Mutating a minibinder against a Negativibacillus acetyltransferase

The target is ribosomal protein S18-alanine N-acetyltransferase from Negativibacillus.

Target sequence: MEEQGQSITVVPMQPCHIEELERLEKECFSTPWSFDALVSELSNPLAVFRVAEIGGRVAGYVGMQHIVDEGYICNIAVFPQFRRLGVATRLMETLDEYAKENDMASISLEVRESNVSAQQFYDKFDFEVVGHRKNFYSNPTEDALIMTKTYGGIFS

Starting binder: NKIERILEEYAELRRRVRMTDDEEEIMEYILDFLEYAKEVNDDDDEEIIKLIAQLLKSLFQYLFHPHP

In silico complex, binder last:
């Protein structure tokens, strides 16, 4: 009955989200964050964690550390049943708005070299490859690309 | 203020750690940060100690459980 037509609401991560986020982590990642790691971010003053809800359910989330004028995305995930609904786009737009409101200089992330679809998604948000890390990921072992979006500057 | 100084040094730590795959260098950078943070927090302010612990926790999460 309730389907893709429902609106996506993005809110700050709250204690009530943690159980669903732990399930999301286990479903999406070979090395998921633990319940305790997610809980610790609730009290982290540098944490910028946002949860996308559809119909009162967690659809996905993003987590970023805001350090001085730089952002480091550490988590982004969407439940498979909520993919292709624009959830990841809304989450990234929320971080983009946060970065502009807070006069941030950049946001960076790492992505598996083999994850071409994620790289293309980040490219659409003006992230550019700026580096490469050998064997950064495990299960399986894989290199990472470092991608950065720069804010506020005039390219010259 | 002490918090700003520690956060600026932590930002530098994150940049240095990103530039190397060498675990020994990473450990040296972490120890340098901790030495600096201890010097800044010379009166052992407990809120600053909690901040440092959270910063290290986030760094280790990044190093050992990274996500795209």
């Amino acid at each position: 009955m309730e389907e893709q037509g429902q609106s996506i609401t993005v809110v700050p991560m709250q204690p009530c989200h943690i159980e669903e986020l732990e399930r999301l982590e286990k479903e999406c990642f070979s090395t998921p964050w633990s319940f305790d790691a997610l809980v610790s971010e609730l009290s982290n003053p540098l944490a910028v964690f946002r949860v996308a809800e559809i119909g009162g359910r967690v659809a996905g989330y993003v987590g970023m550390q805001h350090i001085v004028d730089e952002g480091y995305i550490c988590n982004i995930a969407v439940f498979p049943q909520f993919r292709r609904l624009g959830v990841a786009t809304r989450l990234m737009e929320t971080l983009d708005e946060y970065a502009k409101e807070n006069d941030m200089a950049s946001i960076s992330l790492e992505v598996r070299e083999s994850n071409v679809s994620a790289q293309q998604f980040y490219d659409k948000f003006d992230f550019e490859v700026v580096g490469h890390r050998k064997n950064f990921y495990s299960n399986p072992t894989e290199d990472a690309l470092i991608m950065t979006k720069t804010y506020g500057g005039i390219f010259s | 203020n002490k918090i700003e100084r520690i956060l600026e040094e932590y930002a530098e730590l994150r940049r240095r750690v990103r530039m190397t795959d060498d675990e020994e260098e990473i450990m040296e950078y972490i120890l340098d940060f901790l030495e600096y943070a201890k010097e800044v927090n010379d009166d052992d302010d407990e809120e600053i100690i909690k901040l440092i612990a959270q910063l290290l926790k986030s760094l280790f999460q990044y190093l050992f459980h990274p996500h795209p």

All structures and binding effects here are computed predictions that only experiments could confirm.

1. With the starting binder as the reference, what does p.Ala11Lys + p.Phe60Ile do? Prediction: A large loss, with no reliable binding pose. In the binder, Ala11 of helix 1 grazes target Ile67, Val68 and Tyr72, while Phe60 of helix 3 has no lasting target contact. Lysine may crowd that nonpolar patch, but either mutation could be responsible.

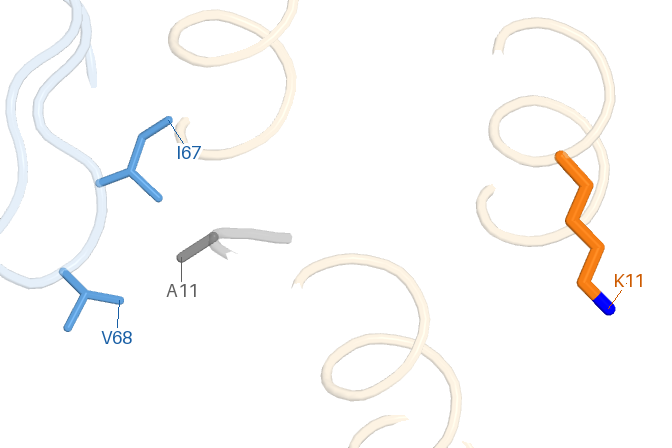
p.Ala11Lys is overlaid on the reference pose near target Ile67 and Val68, with the old side chain gray, the new orange and target residues blue. These views use one predicted model apiece and draw its polar contacts as dashes; the discussion ignores those that don't recur across predictions.

2. How does p.Leu7Thr + p.Gln54Gly fare? Prediction: The pair brings a loss. Binder Leu7 in helix 1 rests against target Leu46, and binder Gln54 in helix 3 against target Asn44. Their smaller replacements only skim the target, so reduced packing is a likely cause. Glycine may also loosen the helix.

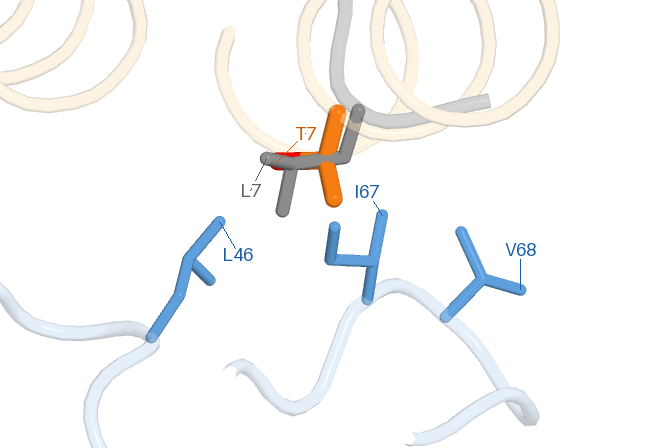
p.Leu7Thr is shown with target Leu46, Ile67 and Val68.

3. What follows from p.Gln54His + p.Pro68Leu? Prediction: The loss is large, and the binder cannot be placed reliably. In the reference, Gln54 meets target Asn44 and the terminal Pro68 lies against target Phe29. Proline's rigid ring may position the binder's tail, though its role cannot be separated from that of Gln54.

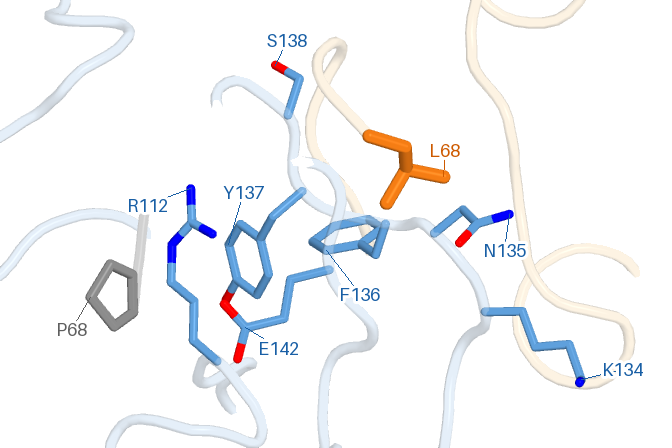
p.Pro68Leu is overlaid on the reference pose near target Arg112, Phe136 and Tyr137.

4. What is the effect of p.Val17Thr + p.Gln61Leu? Prediction: A large loss, again without a dependable pose. Binder Val17 in helix 1 hydrogen-bonds through its backbone to target Arg133, and binder Gln61 in helix 3 leans on target Trp33. The replacements could in principle keep both contacts, leaving the loss unexplained.

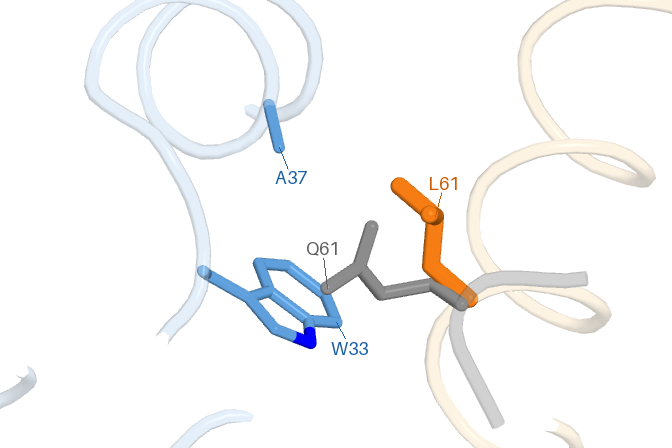
p.Gln61Leu appears beside target Trp33 and Ala37.

5. How does p.Gln61Trp + p.His65Tyr compare? Prediction: A gain makes this design the reference. Binder Trp61 reaches beyond target Trp33 to Ser34 and Ala37. In the binder's tail, Tyr65 keeps the backbone hydrogen bond to target Trp33 and adds packing against Thr31. The tail also gains hydrogen bonds to the backbones of target Ile76 and Arg112, while binder Asp21 loses its salt bridge to target Arg133. Broader aromatic surfaces may help, but neither mutation is tested alone.

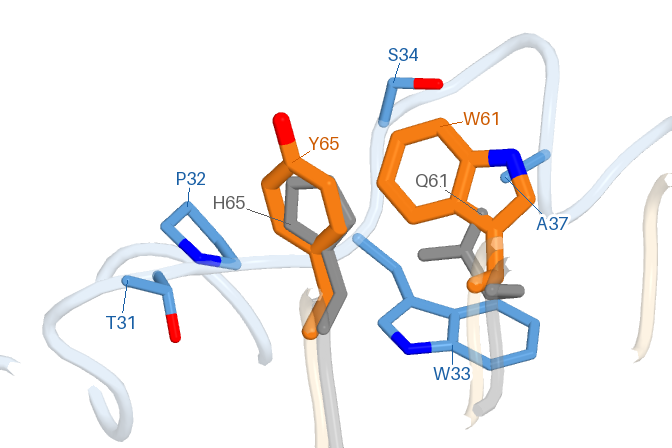
p.Gln61Trp + p.His65Tyr is shown with target Thr31, Trp33, Ser34 and Ala37.

6. What happens with p.Asp21Gln + p.Gln54Ser? Prediction: A large loss results, with no trustworthy pose. In the reference, loop residue Asp21 touches target Lys134 and hydrogen-bonds to its backbone, while binder Gln54 meets target Asn44. Removing a negative charge beside basic residues, or shortening side chain 54, could be the cause.

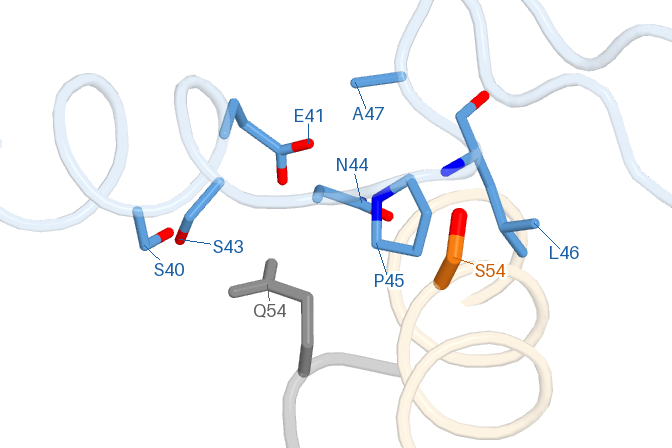
p.Gln54Ser is overlaid on the reference pose near target Ser40, Asn44 and Leu46.

7. What does p.Arg15Leu + p.Val17Ala do in helix 1? Prediction: It produces a loss. Binder Leu15 cannot replace arginine's salt bridge to target Glu70, whereas binder Ala17 retains the backbone bond to target Arg133. The missing charge pair is the likelier cause, although binder Glu8 also slips off target Val68.

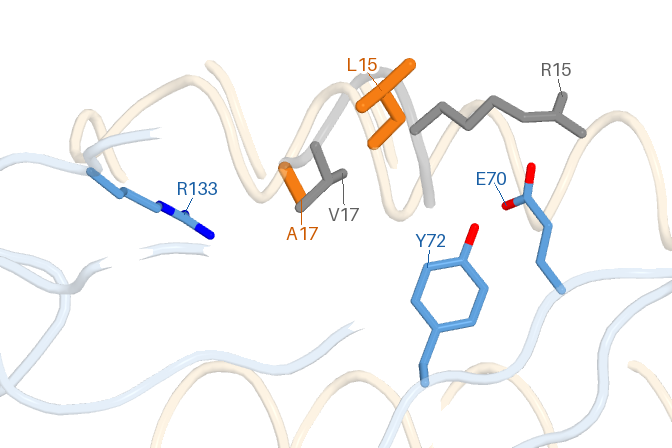
p.Arg15Leu + p.Val17Ala appears with target Glu70, Tyr72 and Arg133.

8. How does p.Arg18Met, in helix 1, fare alone? Prediction: A gain, and this design becomes the reference. Binder Met18 gives up arginine's hydrogen bond to target Ser108, keeps the contact with Ile146 and the backbone bond to Arg133, and adds packing against Tyr72. A flexible, uncharged side chain seems to suit this partly hydrophobic site.

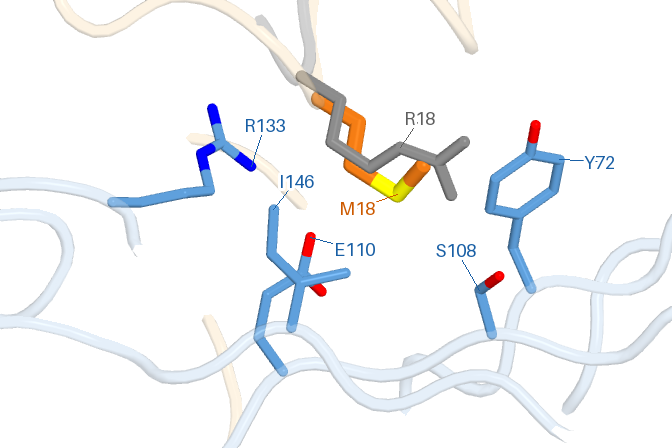
p.Arg18Met is shown among target Tyr72, Ser108, Arg133 and Ile146.

9. What comes of p.Glu8Gln + p.Leu51Val? Prediction: The result is a loss. Binder Gln8 in helix 1 still meets target Val68, but binder Val51 in helix 3 lacks leucine's contact with target Pro45. Shorter reach may be responsible, as may the charge removed at position 8.

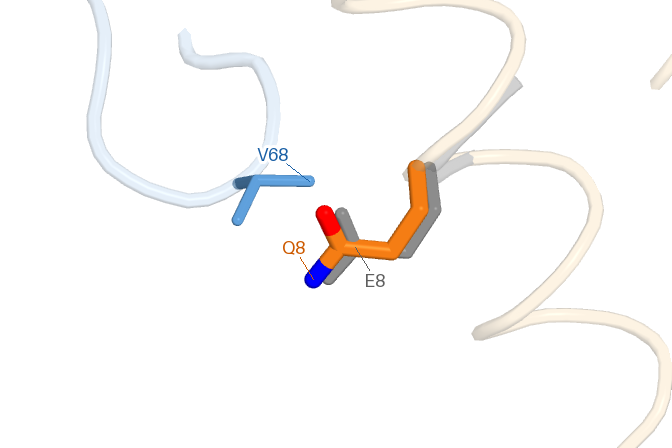
p.Glu8Gln appears beside target Val68.

10. What about p.Trp61Gln + p.Phe64Asn, both in helix 3? Prediction: This design shows a gain and takes over as the reference. The binder's restored Gln61 touches target Trp33 and Ala37 but not Ser34, and binder His67 gains contact with target Cys74. Neither residue at position 64 steadily touches the target, so the contacts explain little. Tryptophan at 61 is evidently dispensable in this setting.

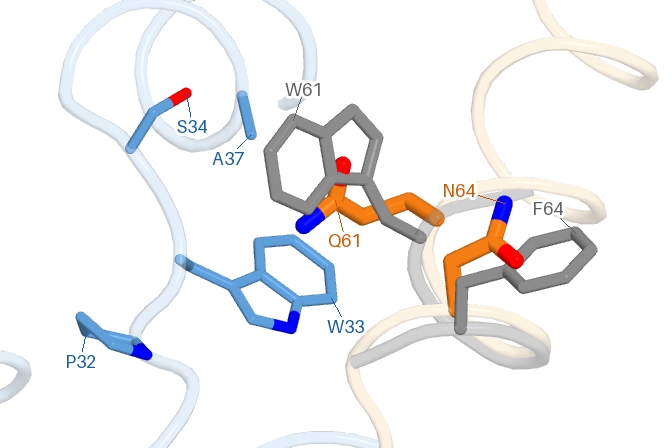
p.Trp61Gln + p.Phe64Asn is shown with target Pro32, Trp33, Ser34 and Ala37.

11. What does the reversal p.Met18Arg do? Prediction: It causes a large loss. Binder Arg18 hydrogen-bonds to target Ser108 and forms a salt bridge with Glu110, yet binder Tyr10, Arg15 and Asp21 each lose some packing. The polar bonds may not repay the cost of fitting a bulky charge here and stripping away its water. Met18 stays.

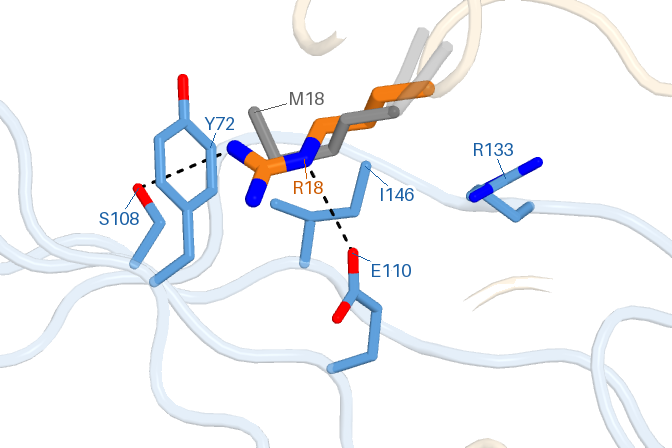
p.Met18Arg appears among target Tyr72, Ser108, Glu110 and Ile146.

12. How does p.Tyr62Asn + p.Pro66Gln turn out? Prediction: The loss is large. Binder Tyr62 in helix 3 nestles against target Cys74, Glu110 and Phe136 and hydrogen-bonds to Glu110 and Arg133; asparagine merely brushes Cys74. In the tail, Gln66 trades target Phe136 for Thr31, and binder Tyr65 loses its backbone bond to target Trp33. Both mutations plausibly contribute.

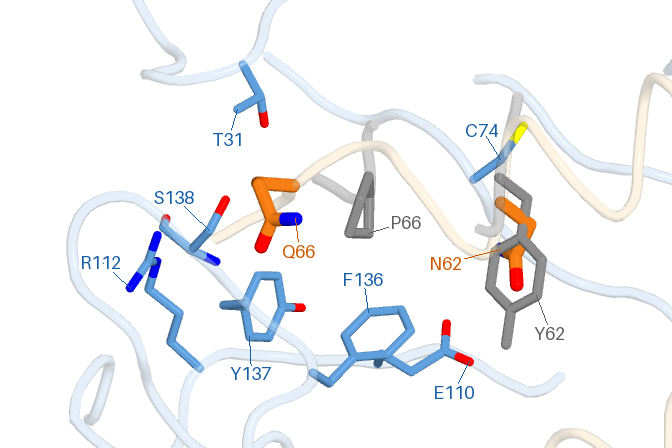
p.Tyr62Asn + p.Pro66Gln is shown with target Thr31, Cys74, Glu110, Phe136 and Tyr137.

13. What is the outcome of p.Val17Tyr + p.Tyr62Gly? Prediction: Another large loss. Binder Tyr17 adds packing and a hydrogen bond to target Arg133, but binder Gly62 only grazes target Phe136, and binder Met18 loses its backbone bond to Arg133. Together with design 12, this suggests that Tyr62's ring and hydroxyl anchor the interface, though neither design isolates that residue.

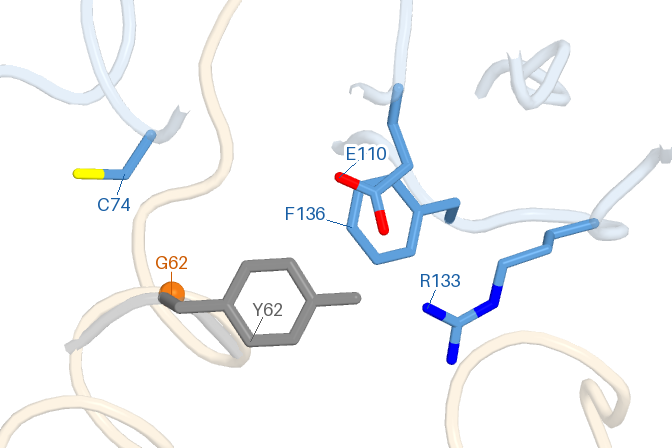
p.Tyr62Gly appears with target Cys74, Glu110, Arg133 and Phe136.

14. What does p.Leu7Phe + p.Arg14Gln do in helix 1? Prediction: A loss follows. Binder Phe7 still meets target Leu46, and binder Gln14 still meets target Ile67 and Tyr72, so local contacts offer no explanation. Farther away, binder Tyr62 and His67 both leave target Cys74, and His67 loses its bond to target Ile76, hinting at a shifted fit.

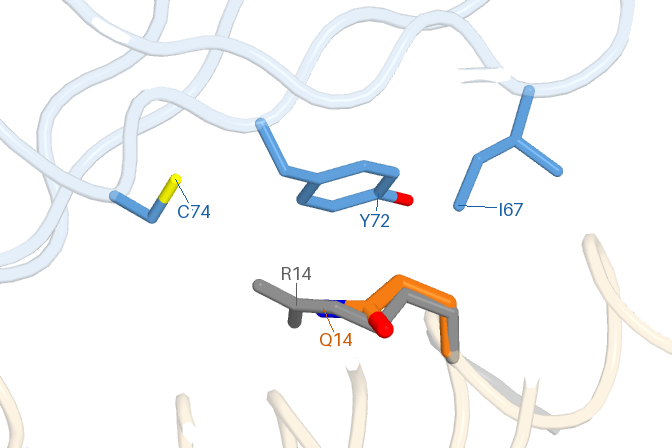
p.Arg14Gln is shown beside target Ile67, Tyr72 and Cys74.

15. How does p.His67Lys, in the tail, compare? Prediction: It gives a loss. Binder Lys67 turns histidine's hydrogen bond with target Glu25 into a salt bridge and bonds to the backbone of target Thr31 instead of Ile76. Binder Met18, Gln61 and Tyr62 all shed some packing. Histidine's compact ring may fit this site better than a long, charged chain.

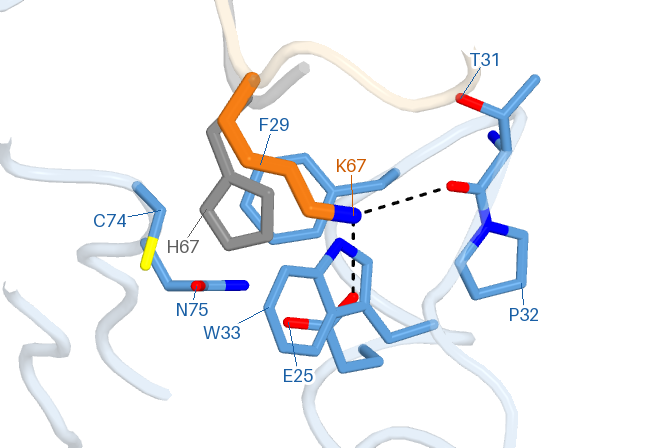
p.His67Lys appears among target Glu25, Phe29, Thr31, Trp33, Cys74 and Asn75.

16. What happens with p.Leu7Ala + p.Arg15Gln in helix 1? Prediction: The pair brings a large loss. Binder Ala7 no longer reaches target Leu46, and binder Gln15 lacks the salt bridge to target Glu70. New contacts elsewhere apparently fail to compensate. This agrees with designs 2 and 7, although each of those also carries a second mutation.

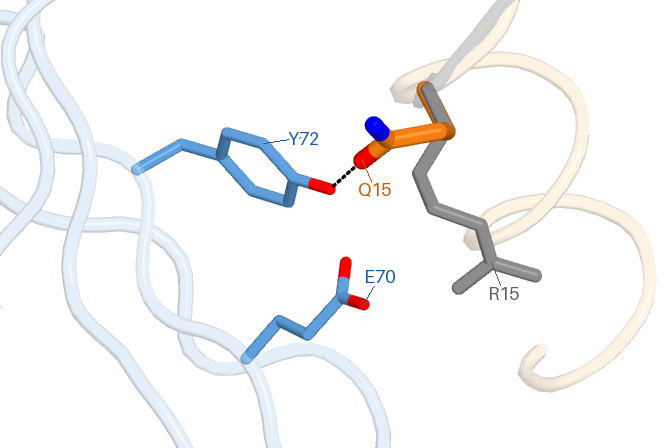
p.Arg15Gln is shown with target Glu70 and Tyr72.

Design 10 is the best overall, with a large predicted gain over the start and a confidently modelled interface. It carries p.Arg18Met + p.Phe64Asn + p.His65Tyr.

Final binder: NKIERILEEYAELRRRVMMTDDEEEIMEYILDFLEYAKEVNDDDDEEIIKLIAQLLKSLFQYLNYPHP

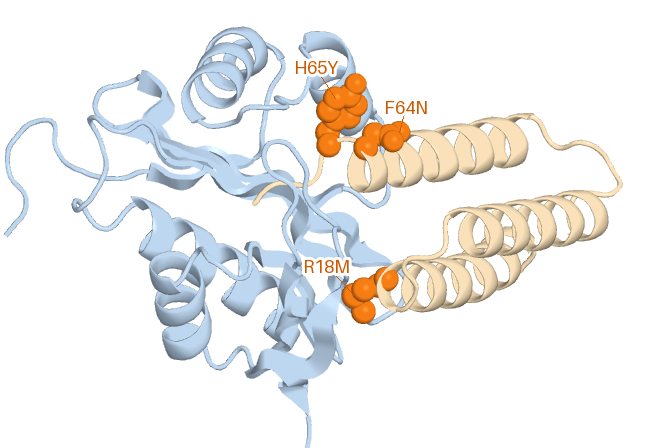
The final complex has the target in pale blue, the binder in pale orange and side chains that differ from the start as orange spheres.

What does this target want from a binder? Along helix 1, the predictions favor uncharged Met18 against target Tyr72 and Ile146, a preference tested alone in both directions. Paired mutations also point to hydrophobic Leu7 against target Leu46 and positive Arg15 opposite target Glu70.

In helix 3 and the tail, they favor Tyr62, whose ring and hydroxyl can engage target Phe136, Glu110 and Arg133, and histidine over lysine at 67, beside target Glu25 and Phe29. Binder Asp21, Gln54, Asn64, Tyr65, Pro66 and Pro68 seem worth keeping, though their support comes only from paired mutations.

The predictions argue against shrinking binder positions 7, 54 or 62, neutralizing 15, or pursuing salt bridges at 18 and 67 at the expense of the surrounding packing.